The target is a rhodanese domain-containing protein from Deinococcus.

Target sequence: MPEAVAYSAPMPLPEGVTVIDLRPPELRFAQPLEKLTALPVLAVSLQQIEDGAHGLNPQTGPLLVICERGVRSGLAAKYLRADGLDAVAYPGGVPALLREVGSG

Starting minibinder sequence: HEEEEEELEEEIRELIELINRLMDSKHNYKKFLKKNRSLFRKAFEAFDDGDNRAALEYYRQILEEMRKFAAQ

Modelled complex:
């Protein structure tokens, strides 16, 4: 499928993933993702992922990386995949997730 | 005016997709990411700040660096 014109749209969270929240503490505390999903949520920064100091491994399972706009998460997912992990980014970030859970 | 900003954002996302596809064709793309860490940071910070013209320019610079990397 060509992705050239596709932009962030609300998508339901896939089952069986662990959510990686890249956002800084102030944003995480203002809108905890744990209140939006029953999936496991881990806070890991882009810097930790860039440095290989993330502590994740294949036993964590498939990873869904979320940030504010979907760009940092895309970069983080590429780093994680280079480390051998099954990681994808959530398009559109937290605003898209909020629209999805609001059925809007 | 808003249409122009939407066009710039679309162009930026298309450029990111192109850069990602080019990286996927290289077994050592992590080396590229680390080498250009500062430039990637400038790019996504400009985009997050809504400075789409700066973001576009930074992502164009990333593409130029990818072409140099691929040529080595």
């Amino acid at each position: 499928m060509p992705e050239a014109v596709a932009y962030s749209a609300p998508m339901p969270l896939p089952e069986g993933v662990t959510v990686i929240d890249l956002r800084p503490p102030e944003l995480r505390f203002a809108q905890p993702l744990e209140k939006l999903t029953a999936l496991p949520v881990l806070a890991v920064s882009l810097q930790q992922i860039e440095d290989g100091a993330h502590g994740l491994n294949p036993q964590t399972g498939p990873l869904l990386v979320i940030c504010e706009r979907g760009v940092r998460s895309g970069l983080a997912a590429k780093y994680l995949r280079a480390d051998g992990l099954d990681a994808v980014a959530y398009p559109g970030g937290v605003p898209a997730l909020l629209r999805e859970v609001g059925s809007g | 005016h808003e249409e122009e900003e939407e066009e710039l954002e679309e162009e930026i996302r298309e450029l990111i997709e192109l850069i990602n596809r080019l990286m996927d064709s290289k077994h050592n793309y992590k080396k590229f990411l680390k080498k250009n860490r500062s430039l990637f940071r400038k790019a996504f910070e400009a985009f997050d700040d809504g400075d789409n013209r700066a973001a576009l320019e930074y992502y164009r610079q990333i593409l130029e660096e990818m072409r140099k990397f691929a040529a080595q």

All structures and binding effects described here are computed rather than measured, so however plausible, they remain predictions.

The first mutant carries the changes D24Y and R37N. In the starting binder, Asp24 on helix 1 forms a salt bridge with target Lys78, while Arg37 on helix 2 lies against target Glu50 and pairs with both Glu50 and Asp51. Computed binding goes down sharply, and the mutant cannot be placed reliably on the target. Each change removes a charge that complemented the opposing surface, which may explain the loss, but their shares cannot be separated. The starting design remains the incumbent, the best design so far.

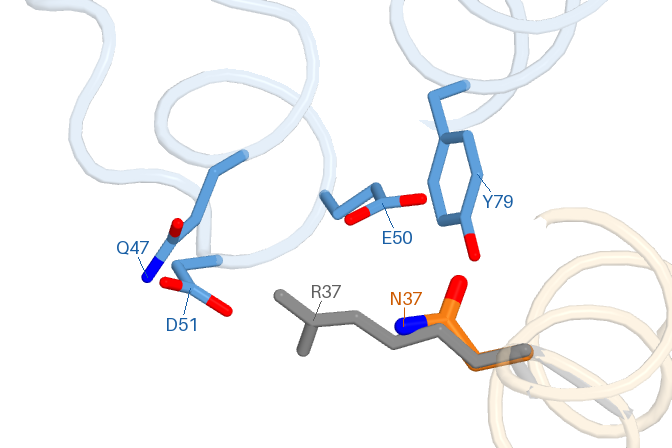
R37N laid onto the earlier design's pose near target Gln47, Glu50, Asp51 and Tyr79, with the old side chain gray, the new one orange and target residues blue. Only one of the repeated predictions is pictured each time, with dashes for its possible hydrogen bonds; the discussion ignores those that don't recur across predictions.

The next mutant combines N20D and I62V. Binder Asn20, on helix 1, rests against target Lys78, whereas Ile62, on helix 3, has no lasting contact with the target. Predicted affinity increases, and both changes are carried forward. Asp20 keeps the packing and adds a salt bridge to Lys78, so that this lysine is now met by binder Asp20 and Asp24, a helical turn apart. Val62 stays out of the interface. The new charge pair is the likelier source of the gain, although neither change is tested alone.

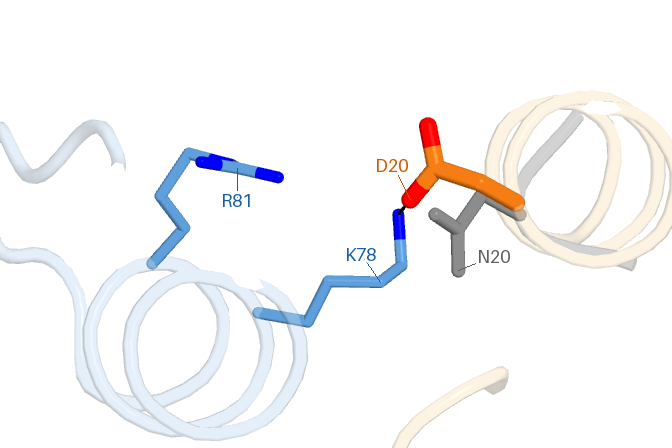
N20D shown with target Lys78 and Arg81.

On this new incumbent, R37N is paired with F44W. Binder Arg37 bridges to target Glu50 and Asp51, and Phe44, further along helix 2, sits against target Leu46, Arg72 and Leu75. The mutant ranks far lower, and no dependable bound arrangement emerges. Asparagine is short and neutral, so it cannot replace the salt bridges, and tryptophan may be too bulky for the phenylalanine site. Both mutants containing R37N fare badly, which casts suspicion on that change without isolating it.

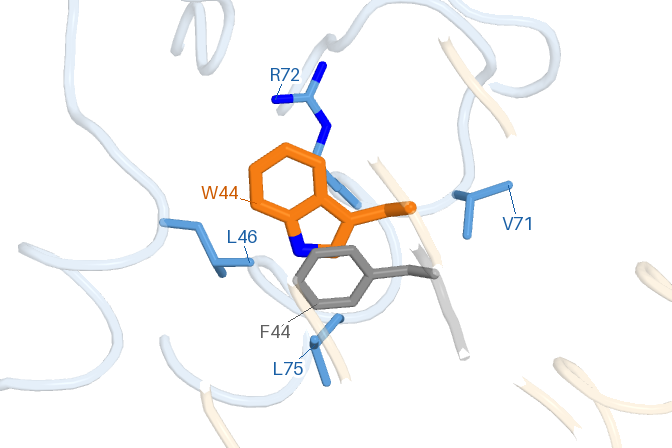
F44W among target Leu46, Val71, Arg72 and Leu75.

F40L and F47Y together alter two aromatic residues of binder helix 2. Phe40 contacts target Leu75, while Phe47 lies against target Arg69 and Val71 and hydrogen bonds to Arg69 through its own backbone. The predicted effect is negative. Leu40 and Tyr47 retain the same partners, so the contacts do not explain the decline. A subtler difference in fit or polarity at either position could be responsible.

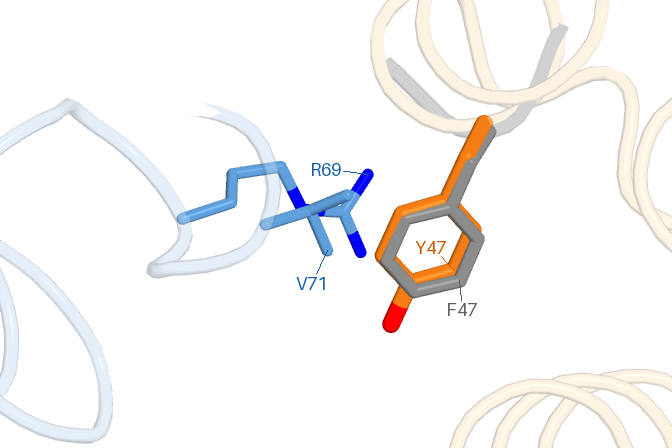
F47Y beside target Arg69 and Val71.

K26P places a proline in the loop between the binder's first two helices, where Lys26 makes no persistent contact with the target. This single change is predicted to diminish binding greatly. The modelled complex no longer has a well-defined geometry. Proline restricts the backbone and lacks an amide hydrogen, so it may disturb the turn that positions the two binding helices relative to each other.

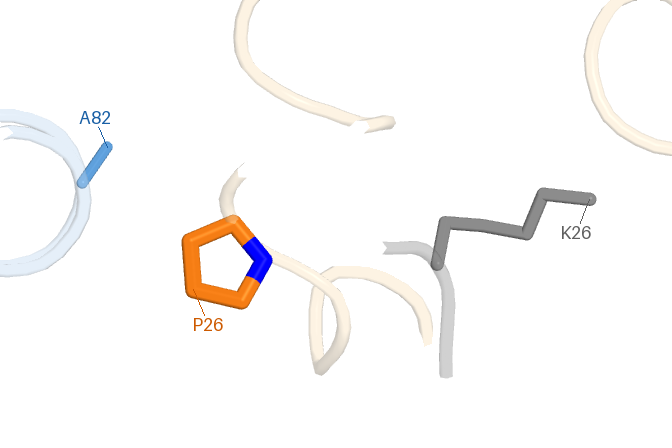
K26P superimposed on the earlier design's pose, with target Ala82.

R13L replaces an arginine on binder helix 1 that hydrogen bonds to the backbone of target Arg69 but also sits near that residue's positive charge. Computed binding is essentially unchanged, and the incumbent keeps Arg13. Leu13 only grazes target Val71. One reading is that relief from charge repulsion roughly cancels the loss of the hydrogen bond, with the leucine adding little packing of its own.

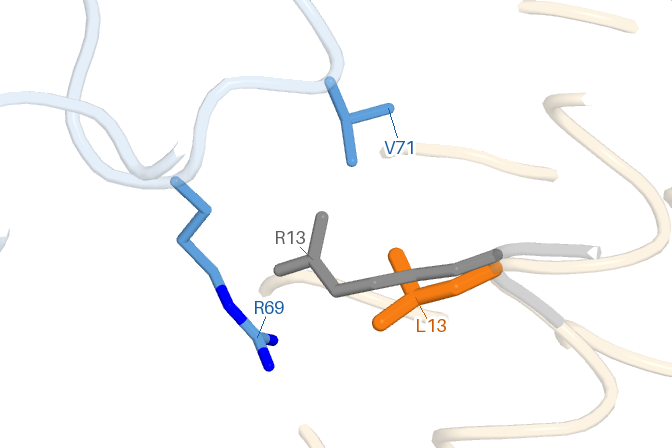
R13L next to target Arg69 and Val71.

With F44V, a small branched side chain takes the place of the binder ring that contacts target Leu46, Arg72 and Leu75. The mutant ranks about level with the incumbent and is not adopted. Val44 touches target Val71 and Leu75. Elsewhere, binder Arg41 gains packing against target Glu50, while binder Asp20 loses its salt bridge to target Lys78. The interface appears to adjust around the smaller residue, with gains and losses that balance in this background.

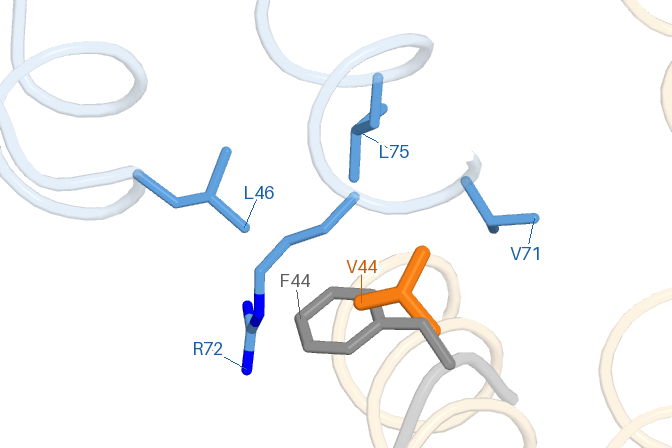
F44V with target Leu46, Val71, Arg72 and Leu75.

F40V makes the same substitution one turn earlier on the helix, where binder Phe40 meets target Leu75. Predicted affinity decreases steeply. Val40 still reaches Leu75, but binder Ile16, on helix 1, no longer rests on target Val71. This loss on another helix suggests that bulk at position 40 helps to organize the surrounding hydrophobic surface. Valine is short and also a relatively poor helix former, and either property could matter.

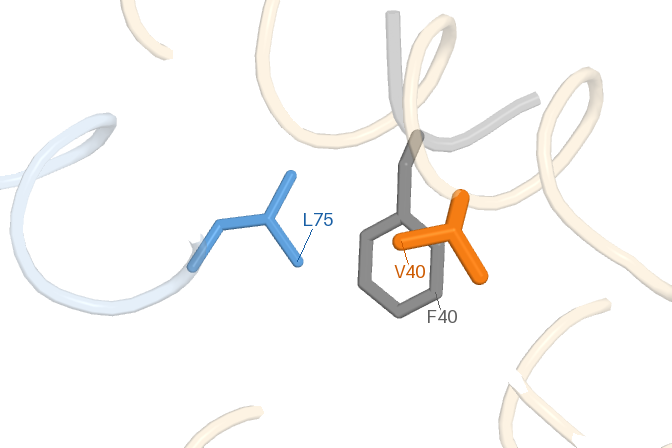
F40V opposite target Leu75.

The change D24Q removes the charge from binder Asp24, which shares target Lys78 with binder Asp20 as a salt-bridge partner. Computed binding goes down. Gln24 gives up the interaction with Lys78 and makes only a glancing contact with target Arg81. A neutral amide seems a poor substitute for the carboxylate, even with another aspartate close to the lysine.

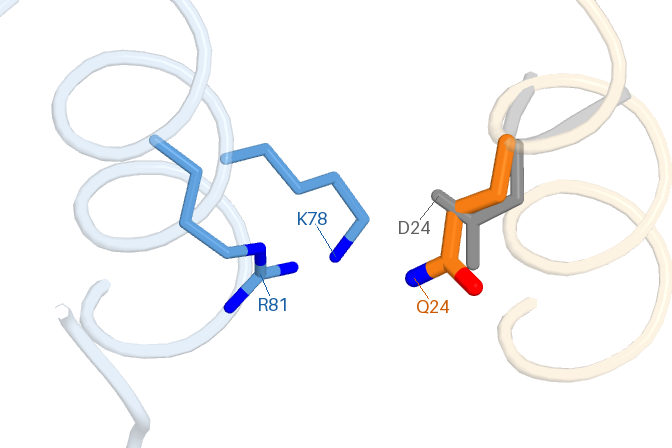
D24Q near target Lys78 and Arg81.

Y29W and E45Q are introduced together on binder helix 2. Tyr29 lies against target Lys78 and Ala82 and hydrogen bonds to their backbone, while Glu45 has no regular partner on the target. The predicted effect is strongly negative, leaving the binder's position uncertain. Tryptophan is larger than tyrosine and lacks its hydroxyl, so it probably cannot reproduce the same combination of packing and hydrogen bonding. A contribution from E45Q cannot be excluded.

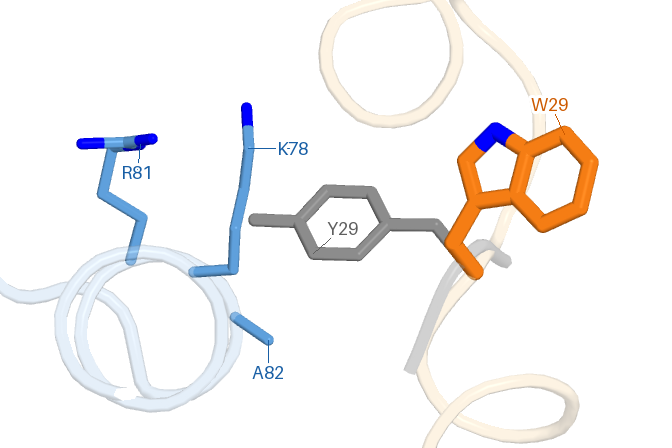
Y29W alongside target Lys78, Arg81 and Ala82.

Another mutant joins R41D to F47Y. Binder Arg41, on helix 2, forms a salt bridge with target Glu50, and binder Phe47 contacts target Arg69 and Val71. The pair ranks far lower than the incumbent and yields no trustworthy model of the complex. Aspartate at position 41 would face a negatively charged glutamate, turning attraction into repulsion. That is a plausible cause, though the accompanying tyrosine may add to the damage.

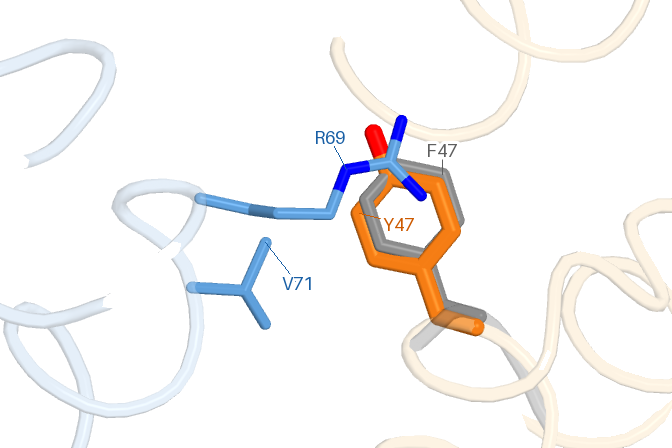
F47Y overlaid on the earlier design's pose, with target Arg69 and Val71.

N52Y changes a residue on binder helix 3, where Asn52 does not consistently touch the target. It is predicted to boost binding, and this mutant becomes the incumbent. Tyr52 both lies against target Arg69 and hydrogen bonds to it. The longer side chain probably spans a gap that asparagine could not, and tyrosine suits an arginine partner because it offers a flat ring for packing as well as a polar hydroxyl. Since the change is made alone, the gain can be assigned to it.

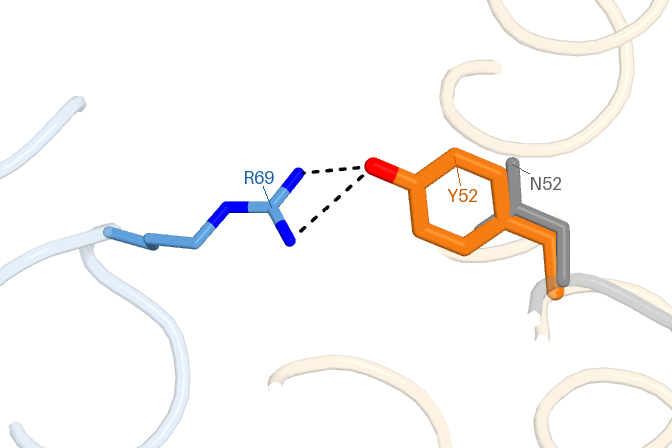
N52Y shown with target Arg69.

With Tyr52 in place, F44V and F47Y are combined. Binder Phe44 contacts target Leu46, Arg72 and Leu75, and binder Phe47 covers target Arg69 and Val71. Predicted affinity decreases by a large margin. Val44 now touches target Val71, Arg72 and Leu75, Tyr47 keeps the contacts of the phenylalanine, and binder Arg41 gains packing against target Leu46 and Glu50. However, backbone hydrogen bonds on the target are lost, from binder Arg13 to Arg69 and from binder Tyr29 to Lys78, and Arg13 moves away from the charge of Arg69. These scattered differences suggest that the binder sits in a shifted, less favorable position.

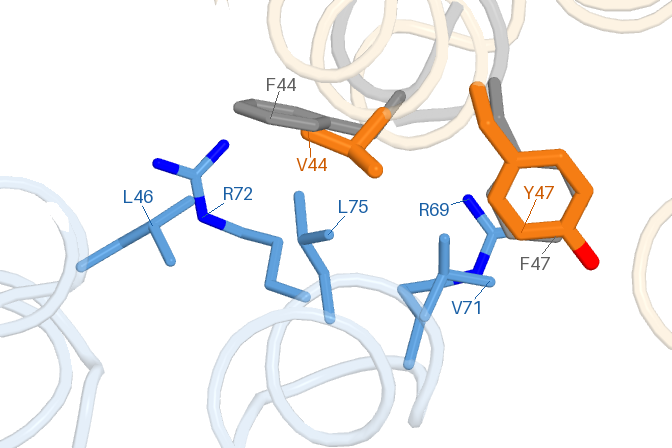
F44V and F47Y with target Leu46, Arg69, Val71, Arg72 and Leu75.

F47Y is then made alone, adding only a hydroxyl to the binder ring that rests on target Arg69 and Val71. The mutant ranks lower. Tyr47 preserves both the packing and the backbone hydrogen bond, and binder Arg13 is no longer close to the like charge of Arg69, so the contacts offer no clear cause. The hydroxyl may be costly to bury without a partner of its own. The result suggests that F47Y also contributed to the losses in the double mutants that contained it.

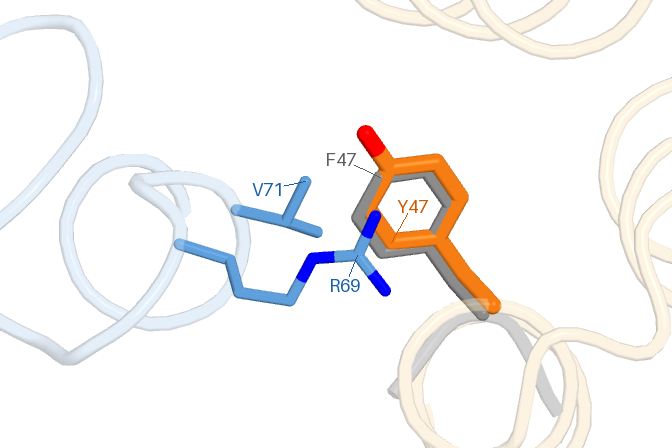
The single change F47Y with target Arg69 and Val71.

F47E puts a carboxylate at the same binder position, in place of the ring that contacts target Arg69 and Val71. Computed binding goes down heavily, and no convincing docked structure is found. Although a glutamate might be expected to pair with the arginine, it gives up the broad nonpolar face that covers the valine and the arginine's side chain. Taken with the tyrosine result, this points to a preference for a nonpolar residue at position 47.

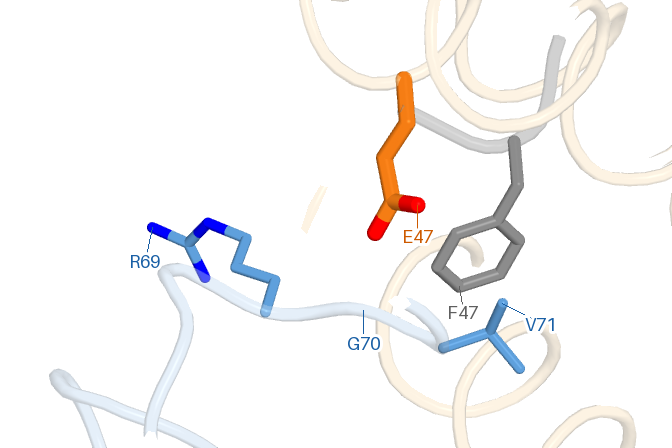
F47E near target Arg69, Gly70 and Val71.

F44V is next applied by itself to the Tyr52 incumbent, again removing the ring that meets target Leu46, Arg72 and Leu75. The predicted effect is negative, whereas it was neutral before N52Y. Val44 contacts target Val71 and Leu75, and binder Tyr29 loses its hydrogen bond to the backbone of target Lys78. Perhaps the added anchor at Tyr52 leaves the binder less free to adjust around a smaller side chain. F44V and F47Y each carry a cost in this background, consistent with their larger combined loss.

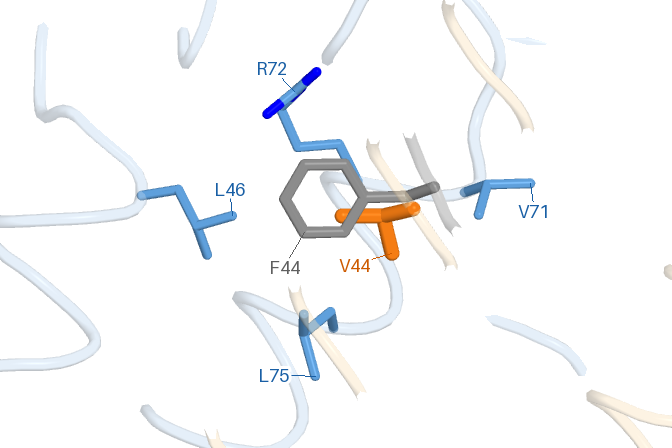
The single change F44V among target Leu46, Val71, Arg72 and Leu75.

A further mutant carries E5Q on binder helix 1 and K26P in the loop that follows it. Neither Glu5 nor Lys26 stays in contact with the target. Together the changes are predicted to diminish binding. Gln5 and Pro26 also remain outside the interface, so an indirect effect of proline on the loop is again a reasonable guess. The penalty is milder than for K26P alone, but E5Q and Tyr52 are both new since that mutant, and neither can be credited with the difference.

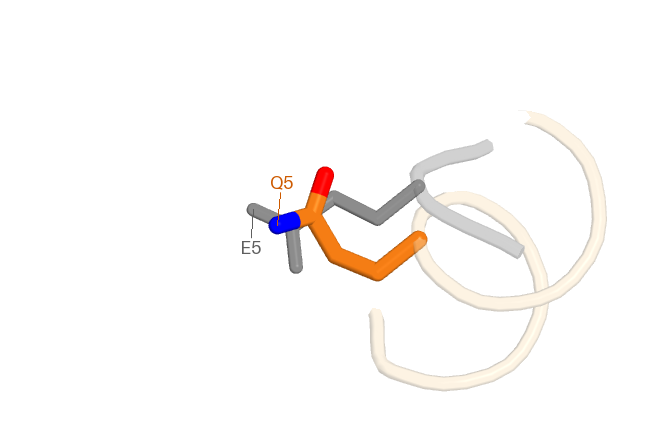
E5Q, with no target residue close enough to be drawn.

F40L on its own exchanges the binder ring that touches target Leu75 for a large aliphatic side chain. Predicted affinity holds about steady, and the incumbent retains Phe40. Leu40 maintains the contact with Leu75. Because leucine is tolerated here while valine was not in the earlier background, the position seems to need hydrophobic reach more than aromaticity. This also makes F47Y the likelier cause of the decline when it was paired with F40L.

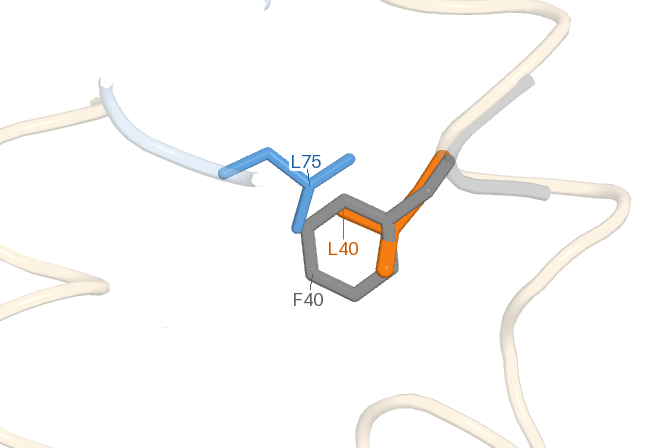
F40L beside target Leu75.

The best design overall carries N20D, N52Y and I62V. It ranks far higher than the starting binder, and its interface is predicted with confidence.

Final sequence: HEEEEEELEEEIRELIELIDRLMDSKHNYKKFLKKNRSLFRKAFEAFDDGDYRAALEYYRQVLEEMRKFAAQ

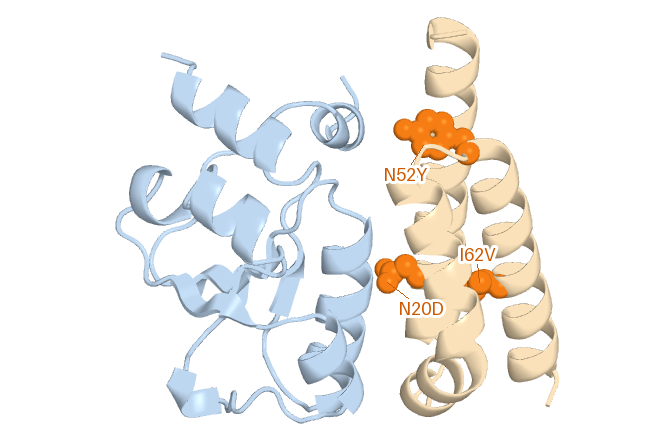
The whole final complex, with the target pale blue, the binder pale orange and the side chains that differ from the start as orange spheres.

The predictions favor a binder with a nonpolar center, in which Ile16, Phe40, Phe44 and Phe47 cover the target patch formed by Leu46, Val71 and Leu75. Binder position 40 accepts phenylalanine or leucine, position 44 is most dependable as phenylalanine, and position 47 prefers phenylalanine to either polar replacement. Around this center, the predictions favor complementary charges: binder Asp20 and Asp24 facing target Lys78, and binder Arg37 and Arg41 facing the acidic target patch of Glu50 and Asp51, although these arginines are changed only in double mutants. Binder Glu9, Lys30 and Asp48 form further modelled salt bridges with target Arg69, Asp83 and Arg72, respectively, but are untested.

Tyrosine is favored where it can both pack and hydrogen bond, at binder position 52 against target Arg69 and probably at position 29 against target Lys78 and Ala82. The predictions argue against valine at binder position 40, valine at 44 once Tyr52 is present, a hydroxyl or negative charge at 47, removing or reversing the charges that face target Lys78 and Glu50, and proline at binder position 26, even though that loop residue lies outside the interface.